The target was a MarR family DNA-binding transcriptional regulator from Carnobacterium.

Target sequence: MFFDEECNKKEIGMEIRKLTNFIHRNIESRKIEDKGFPMTKMHAMILGYLNKFKDEEICQKDIEKKFSMRRSTTSKMLKNMEEKGLIERVSIERDARVKKLQLSKKGKSLVEEVSKEFQRIENLLSEGLTEEEIEQFFATLDKMQQNMLKDID

Starting minibinder sequence: SETERLIEELERAEGGERAAAYYRARNYILSIEPPPELRFFQLIFAVFPDPPVDSDESLGFAAFVLEDILDAERAQ

Predicted complex (target, then binder):
């Protein structure tokens, strides 16, 4: 019996963190310099916001207010997104001097690509698992989550 | 509610408190069962690298998602 047996013991919390790290590394390995696009978190947030509220007239000042961002920072970010073809500025019918923001066709596709990337990860995680194994895994996770929640109150 | 508390914390946080406020909000957002329309934002938090966590951008996005969560909580 060696002292390192305790060092090799698996712990549920560490295995979850380890799996999370492997998922992250897999996603990062697909980040390709310029073949697709690098999408920053801020780009993804703005695209999601415009997609959620696509039926509203959203202007730059709405972004500034909603995200508590300075006008100059917002202007640079939106200009960059427009240059990359992710968003469009369109005059509203009532006042041609006022421009609303909307997703371009490419911007809509990027929102879908994010969702597809998540689905790809799900497919990789479930590969080789039976329906029974997956159901048991969710049941086990549910128990662990309930243990954590009842301790929080 | 916890959602309301986290929003207030983000609004008041200054200096070194900003990173902690952001992480508490982020951890909460990642722990809930989101309304379907918010799943995309939850996934963004789970996957994308954070900008500087104490930035106006980070705190603003966390507050935005929490406000939508709060609206969903109130609508039941």

All structures and outcomes described here were predicted by computation, and none was verified in the laboratory.

## Variant 1: F61Y

The substitution F61Y, in helix 4 of the binder, scored below the starting design. Phe61 had rested against the target's Lys41, Met45 and Phe67, whereas the tyrosine variant could not be placed reliably on the target. The added hydroxyl may have lacked room or a partner at the tip of an already bulky ring. The starting design remained the current lead.

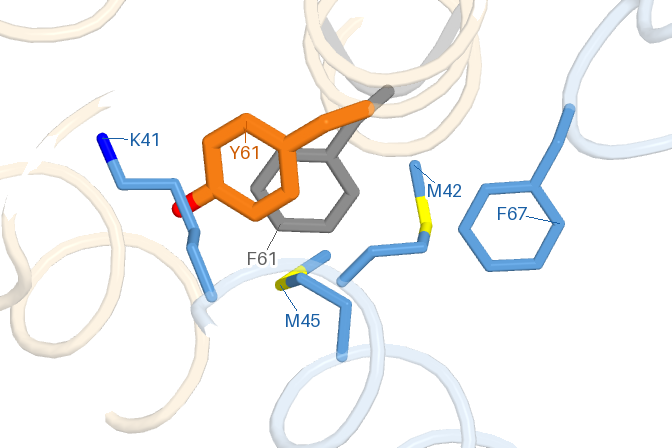
F61Y, with the old side chain in gray, the new one in orange, and target residues Lys41, Met42, Met45 and Phe67 in blue. In every panel, a dashed line is a polar contact in that particular model; only those that persist from model to model count as bonds in the text.

## Variant 2: L38R and L43F

Together, L38R and L43F in helix 3 were expected to hurt, and neither was kept. Leu38 had only grazed the target's Lys52, while Leu43 lay against its Phe118. No dependable binding arrangement emerged for the variant. An arginine near a lysine could cause repulsion, and a phenylalanine could crowd the space that leucine filled, but the two effects could not be separated.

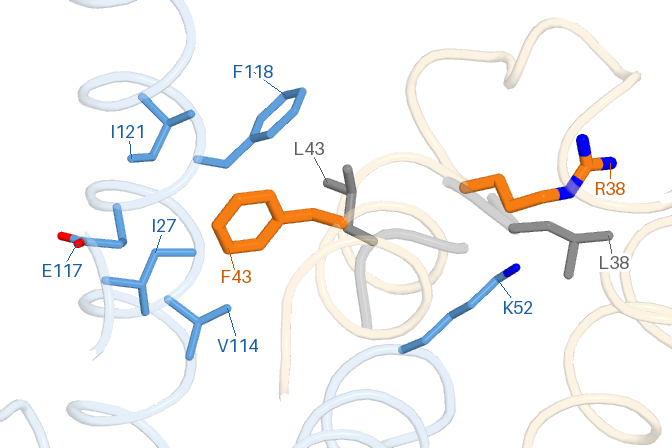
L38R and L43F, shown with target residues including Lys52, Val114, Glu117 and Phe118.

## Variant 3: F45Q and E57V

Combining F45Q in helix 3 with E57V in helix 4 gave a design that was inferior by the score. Phe45 had touched the target's Lys41, and Glu57 its Met42 and Met69; afterward, the binder's position was uncertain. Either the loss of an aromatic surface or valine's weaker tendency to form a helix might have been responsible. Both substitutions were dropped.

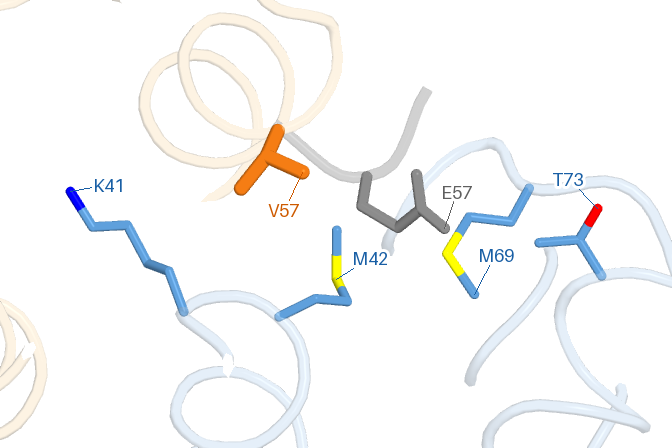
E57V beside the target's Lys41, Met42, Met69 and Thr73.

## Variant 4: F41Y

F41Y, in helix 3, scored below the current lead and was set aside. Phe41 had lain over the target's Gly48 and Tyr49, and the variant yielded no trustworthy contacts for comparison. Because glycine has no side chain, it lets a ring approach a helix closely, and such a snug fit may have left little space for a hydroxyl.

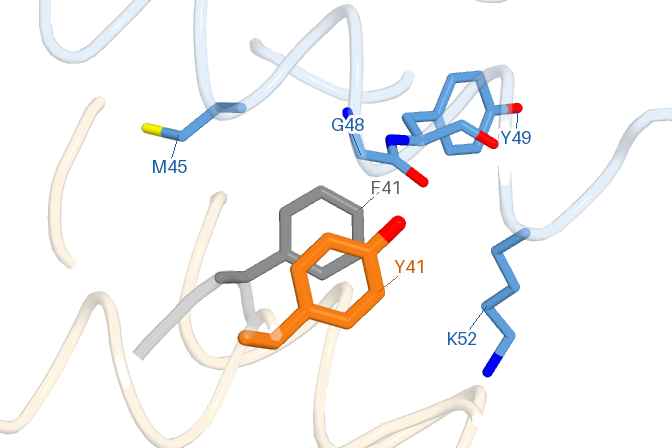
F41Y with target residues Met45, Gly48, Tyr49 and Lys52.

## Variant 5: V47L

V47L, near the end of helix 3, was expected to help, and this variant became the current lead. Valine had contacted the target's Ile27 and Phe118, while leucine retained only Phe118, so the contacts alone did not explain the gain. Leucine generally suits a helix better than valine, which branches next to the backbone, and it may have steadied this part of the binder.

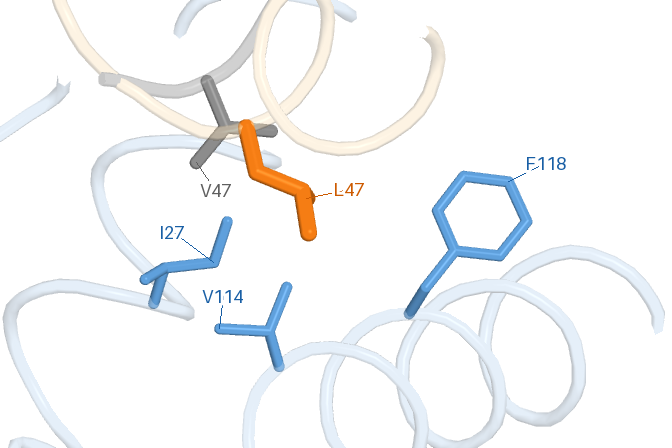
V47L near the target's Ile27, Val114 and Phe118.

## Variant 6: F41T

With F41T in helix 3, the design scored far below the current lead and was discarded. In that lead, the Phe41 ring covered the target's Met45, Gly48 and Tyr49; with threonine, the complex was poorly defined. A short, polar side chain probably could not span this patch. Taken with the tyrosine result, this suggested a need for a large and fully nonpolar group.

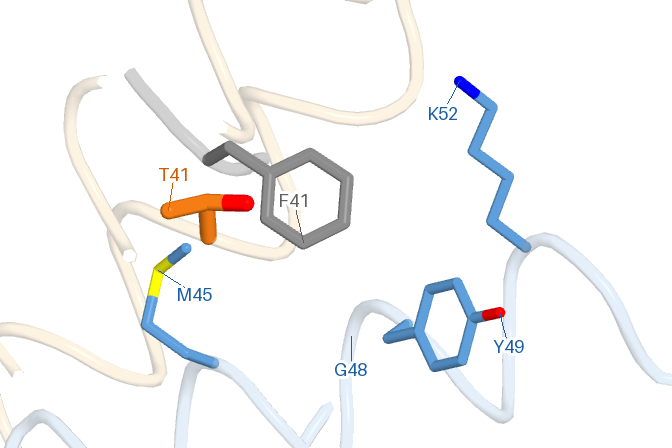
F41T, superimposed on the earlier design's pose, with target residues Met45, Gly48, Tyr49 and Lys52.

## Variant 7: F61E

The helix 4 substitution F61E was superior by the score and joined V47L in the current lead. Phe61 had contacted the target's Lys41, Met42, Met45 and Phe67. Glutamate gave up Phe67 but stayed against the others and formed a salt bridge with Lys41. Elsewhere, the binder's Leu47 reached the target's Val114.

Glutamate's methylene groups can lie against nonpolar neighbors while its charged tip meets a lysine. That flexibility may explain why this polar group was accommodated when tyrosine's rigidly held hydroxyl was not.

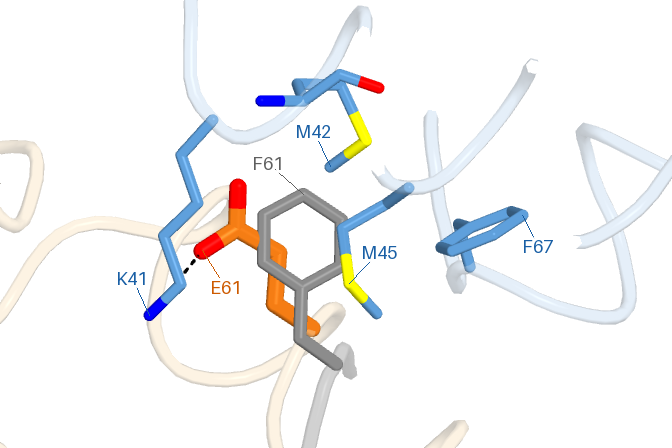
F61E among the target's Lys41, Met42, Met45 and Phe67.

## Variant 8: I44V

I44V, in the middle of helix 3, scored above the current lead and was carried forward. Isoleucine and valine both nestled against the target's Lys41, Ala44 and Met45, so no new partner accounted for the result. Valine is smaller by one carbon and may simply have fitted a tight space with less strain.

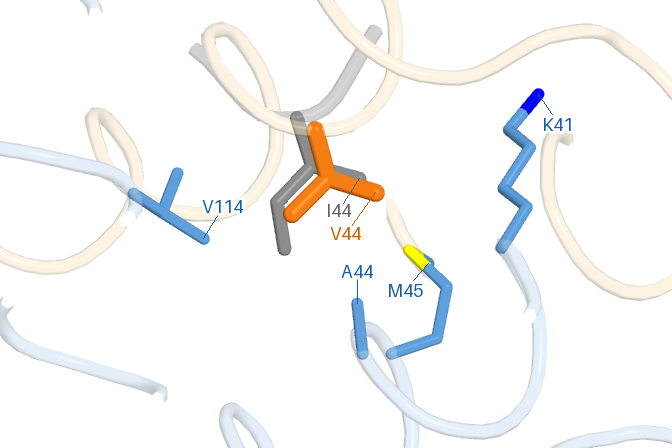
I44V facing target residues Lys41, Ala44, Met45 and Val114.

## Variant 9: V44F and F64R

V44F in helix 3 and F64R in helix 4 were together expected to hurt severely, and both were rejected. The binder's Val44 had sat against the target's Lys41, Ala44 and Met45, and its Phe64 against the target's Met45, Tyr49, Lys66 and Phe67. The variant had no convincing placement. Crowding at position 44 or a positive charge on the largely hydrophobic patch facing position 64 could each have contributed.

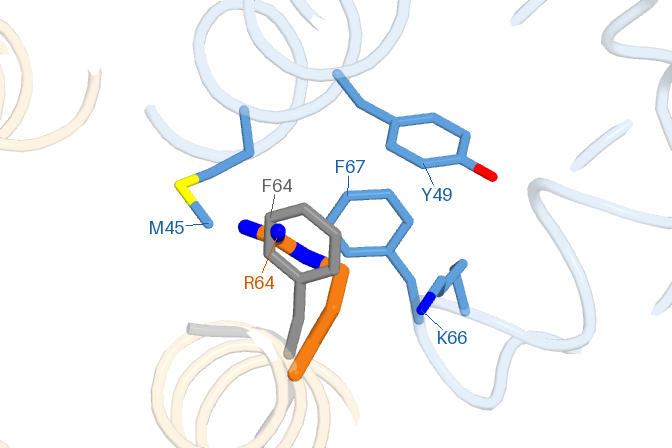
F64R, overlaid on the earlier design's pose, with the target's Met45, Tyr49, Lys66 and Phe67.

## Variant 10: F40P

F40P, early in helix 3, was greatly inferior by the score and was not retained. Phe40 had pressed against the target's Gly48, Val111 and Val114, whereas proline only brushed its Phe118. Other contacts shifted too: the binder's Tyr22 lost a hydrogen bond to the target's Lys41, and the binder's Phe41 traded the target's Met45 for Lys52. Proline removes both the aromatic ring and a backbone hydrogen-bond donor, so it may have disturbed the helix as well as the packing.

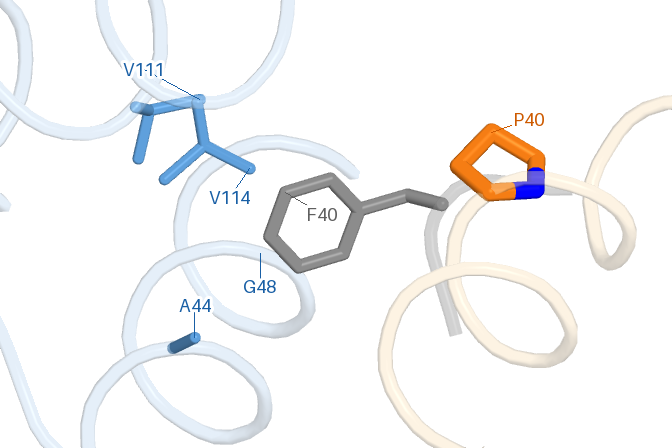
F40P with target residues Ala44, Gly48, Val111 and Val114.

## Variant 11: F48M and E67N

The pairing of F48M, in the loop after helix 3, with E67N in helix 4 scored above the current lead, and both were adopted. Phe48 had touched the target's Met39, Thr40, Lys41, Ala44 and Val114. Methionine exchanged Thr40 and Val114 for the target's Phe37 and Phe118, and added a backbone hydrogen bond to Lys41. Glu67 had no consistent partner in the preceding lead, while Asn67 leaned on the target's Lys66 and hydrogen-bonded to its backbone.

Among other shifts, the binder's Glu11 gained a hydrogen bond to the target's Ser68, and the binder's Phe40 left the target's Gly48 and reached its Phe118. Methionine's adaptable shape, asparagine's new hydrogen bond, or both may have brought the improvement.

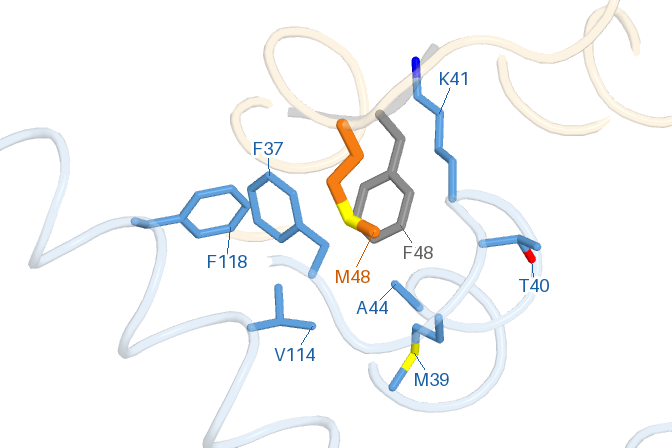
F48M amid the target's Phe37, Met39, Thr40, Lys41, Ala44, Val114 and Phe118.

## Variant 12: L43R

On its own, L43R in helix 3 was expected to hurt substantially, so leucine stayed. Leu43 had rested on the target's Phe118, and with arginine the binder found no well-defined position. The binder's Phe40, Val44, Leu47 and Met48 also gathered around that ring, so the substitution probably put a charge into a hydrophobic cluster.

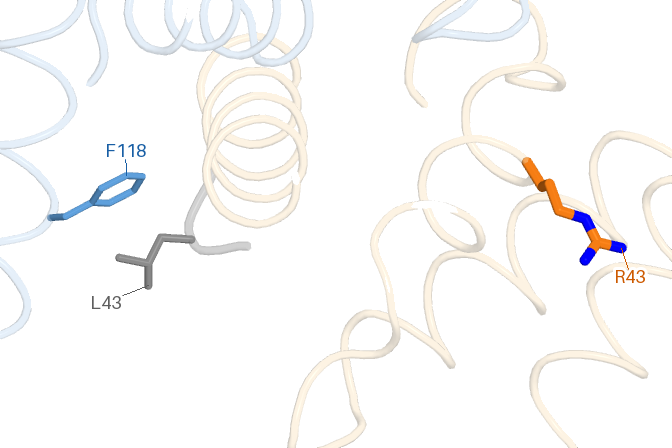
L43R, placed on the earlier design's pose, beside the target's Phe118.

## Variant 13: E11R

E11R, in helix 1, scored about level with the current lead, which was left unchanged. Glu11 had touched and hydrogen-bonded to the target's Ser68, while arginine made no lasting contact. Since even a charge reversal was tolerated, that bond probably contributed little, as is common where water can replace a polar partner.

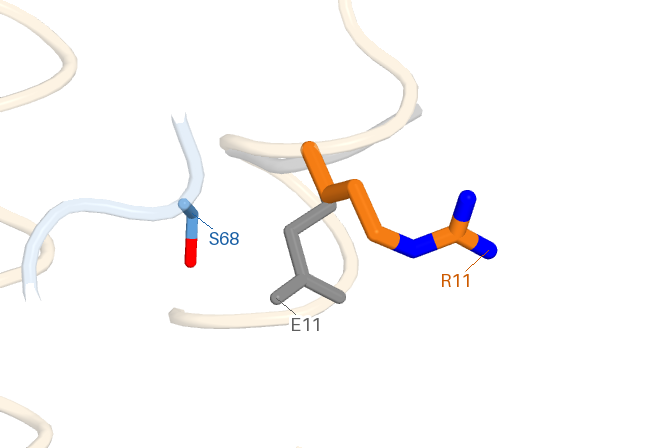
E11R and the target's Ser68.

## Variant 14: V44Y

The single substitution V44Y in helix 3 scored far below the current lead and was dropped. Val44 had fitted against the target's Lys41, Ala44, Met45 and Phe118, but tyrosine met its Met39 and Val114 instead. The binder's Phe40 also lost the target's Phe118, and the binder's Phe41 lost the target's Tyr49 and Lys52. The ring seemed too large for the site, displacing its neighbors along the helix.

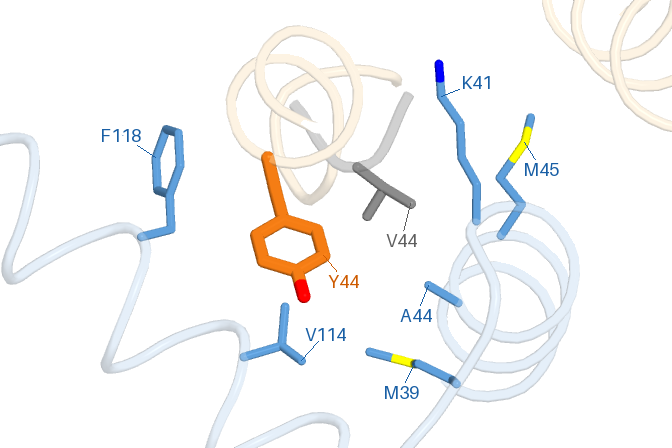
V44Y with target residues Met39, Lys41, Ala44, Met45, Val114 and Phe118.

## Variant 15: V44S and F64W

A variant carrying V44S in helix 3 and F64W in helix 4 was far inferior by the score, and neither change was kept. Val44 and Phe64 had both touched the target's Met45, with Phe64 also reaching its Tyr49, Lys66 and Phe67. The new complex was too uncertain to interpret. Serine may have been too polar for valine's site, or tryptophan too large for phenylalanine's.

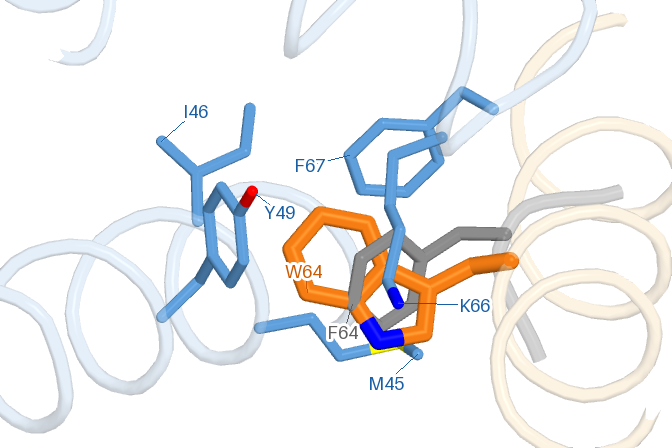
F64W, mapped onto the earlier design's pose, with the target's Met45, Ile46, Tyr49, Lys66 and Phe67.

## Variant 16: E61A

E61A, in helix 4, was expected to hurt, and glutamate was retained. In the current lead, Glu61 no longer showed its salt bridge, but it lay against the target's Lys41, Met42 and Met45 and hydrogen-bonded to the Met42 backbone. Alanine lost Met42 entirely, and the binder's Met48 lost its contact with the target's Phe37 and its backbone bond to Lys41. A salt bridge gained between the binder's Asp68 and the target's Lys52 apparently did not compensate. Glutamate's advantage thus seemed to involve its reach and polar tip.

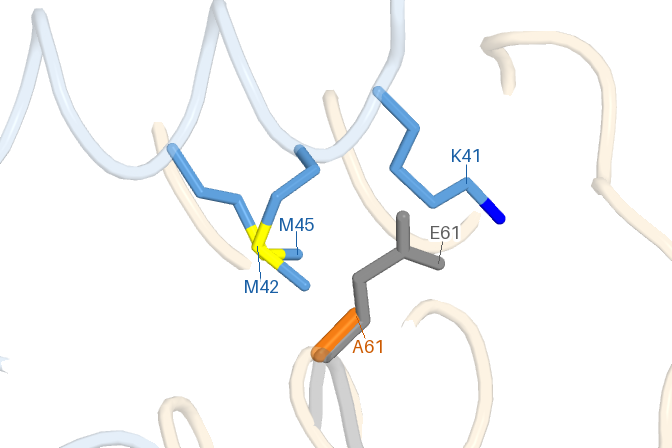
E61A next to target residues Lys41, Met42 and Met45.

## Variant 17: D56S

D56S, near the start of helix 4, scored below the current lead and was not adopted. Asp56 had touched the target's Thr73 and formed a hydrogen bond with it, whereas serine held no steady contact. Serine can also form hydrogen bonds, but it was probably too short to reach.

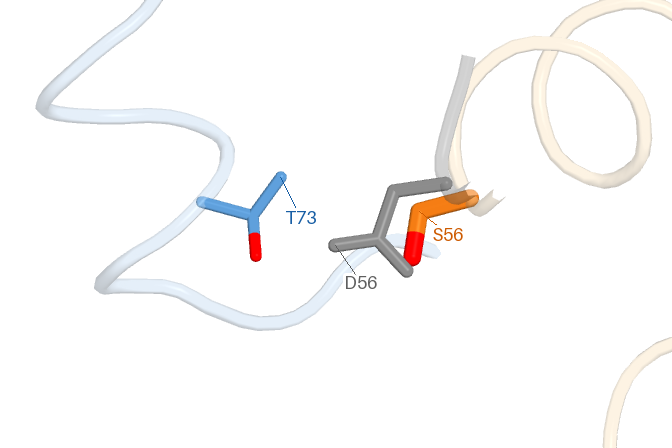
D56S and the target's Thr73.

## The resulting design

The best design overall was variant 11, which carried I44V, V47L, F48M, F61E and E67N. It scored far above the starting design, and its interface was predicted with confidence.

Final sequence: SETERLIEELERAEGGERAAAYYRARNYILSIEPPPELRFFQLVFALMPDPPVDSDESLGEAAFVLNDILDAERAQ

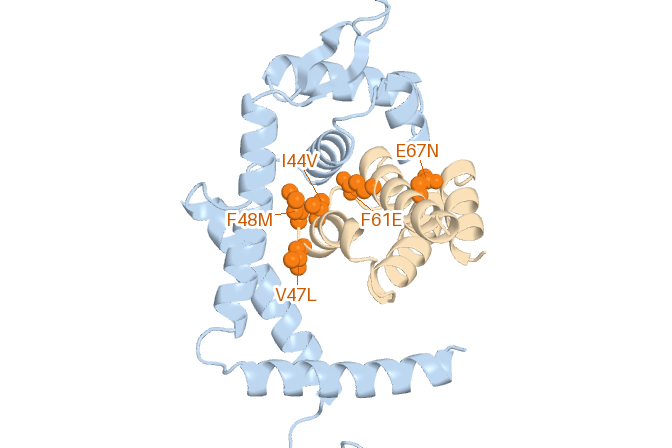
The whole final complex, with the target in pale blue, the binder in pale orange, and side chains that differ from the start as orange spheres.

## What this target wanted from a binder

The predictions favored a closely fitted hydrophobic face on helix 3. Phenylalanine suited binder position 40, against the target's Val111, Val114 and Phe118, and position 41, over its Gly48 and Tyr49. Leucines at 43 and 47 flanked the target's Phe118, while position 44 did best with a small, nonpolar valine against its Ala44 and Met45. The binder's Met48 and Phe64 extended this packing, although neither position was varied alone.

Around that core, the predictions favored polar side chains long enough to reach a partner: Glu61 for the backbone of the target's Met42, and Asp56 for its Thr73. Asn67, introduced only alongside Met48, bonded to the backbone of the target's Lys66. The final model also paired the binder's Asp50 with the target's Lys41, and the binder's Asp68 and Asp71 with Lys66, though these aspartates were never varied.

The clearest things to avoid, by the predictions, were proline at binder position 40, threonine at 41, arginine at 43 and a bulky ring at 44. Less severe penalties followed from tyrosine at 41 or 61 and from shortening the acidic side chains at 56 and 61.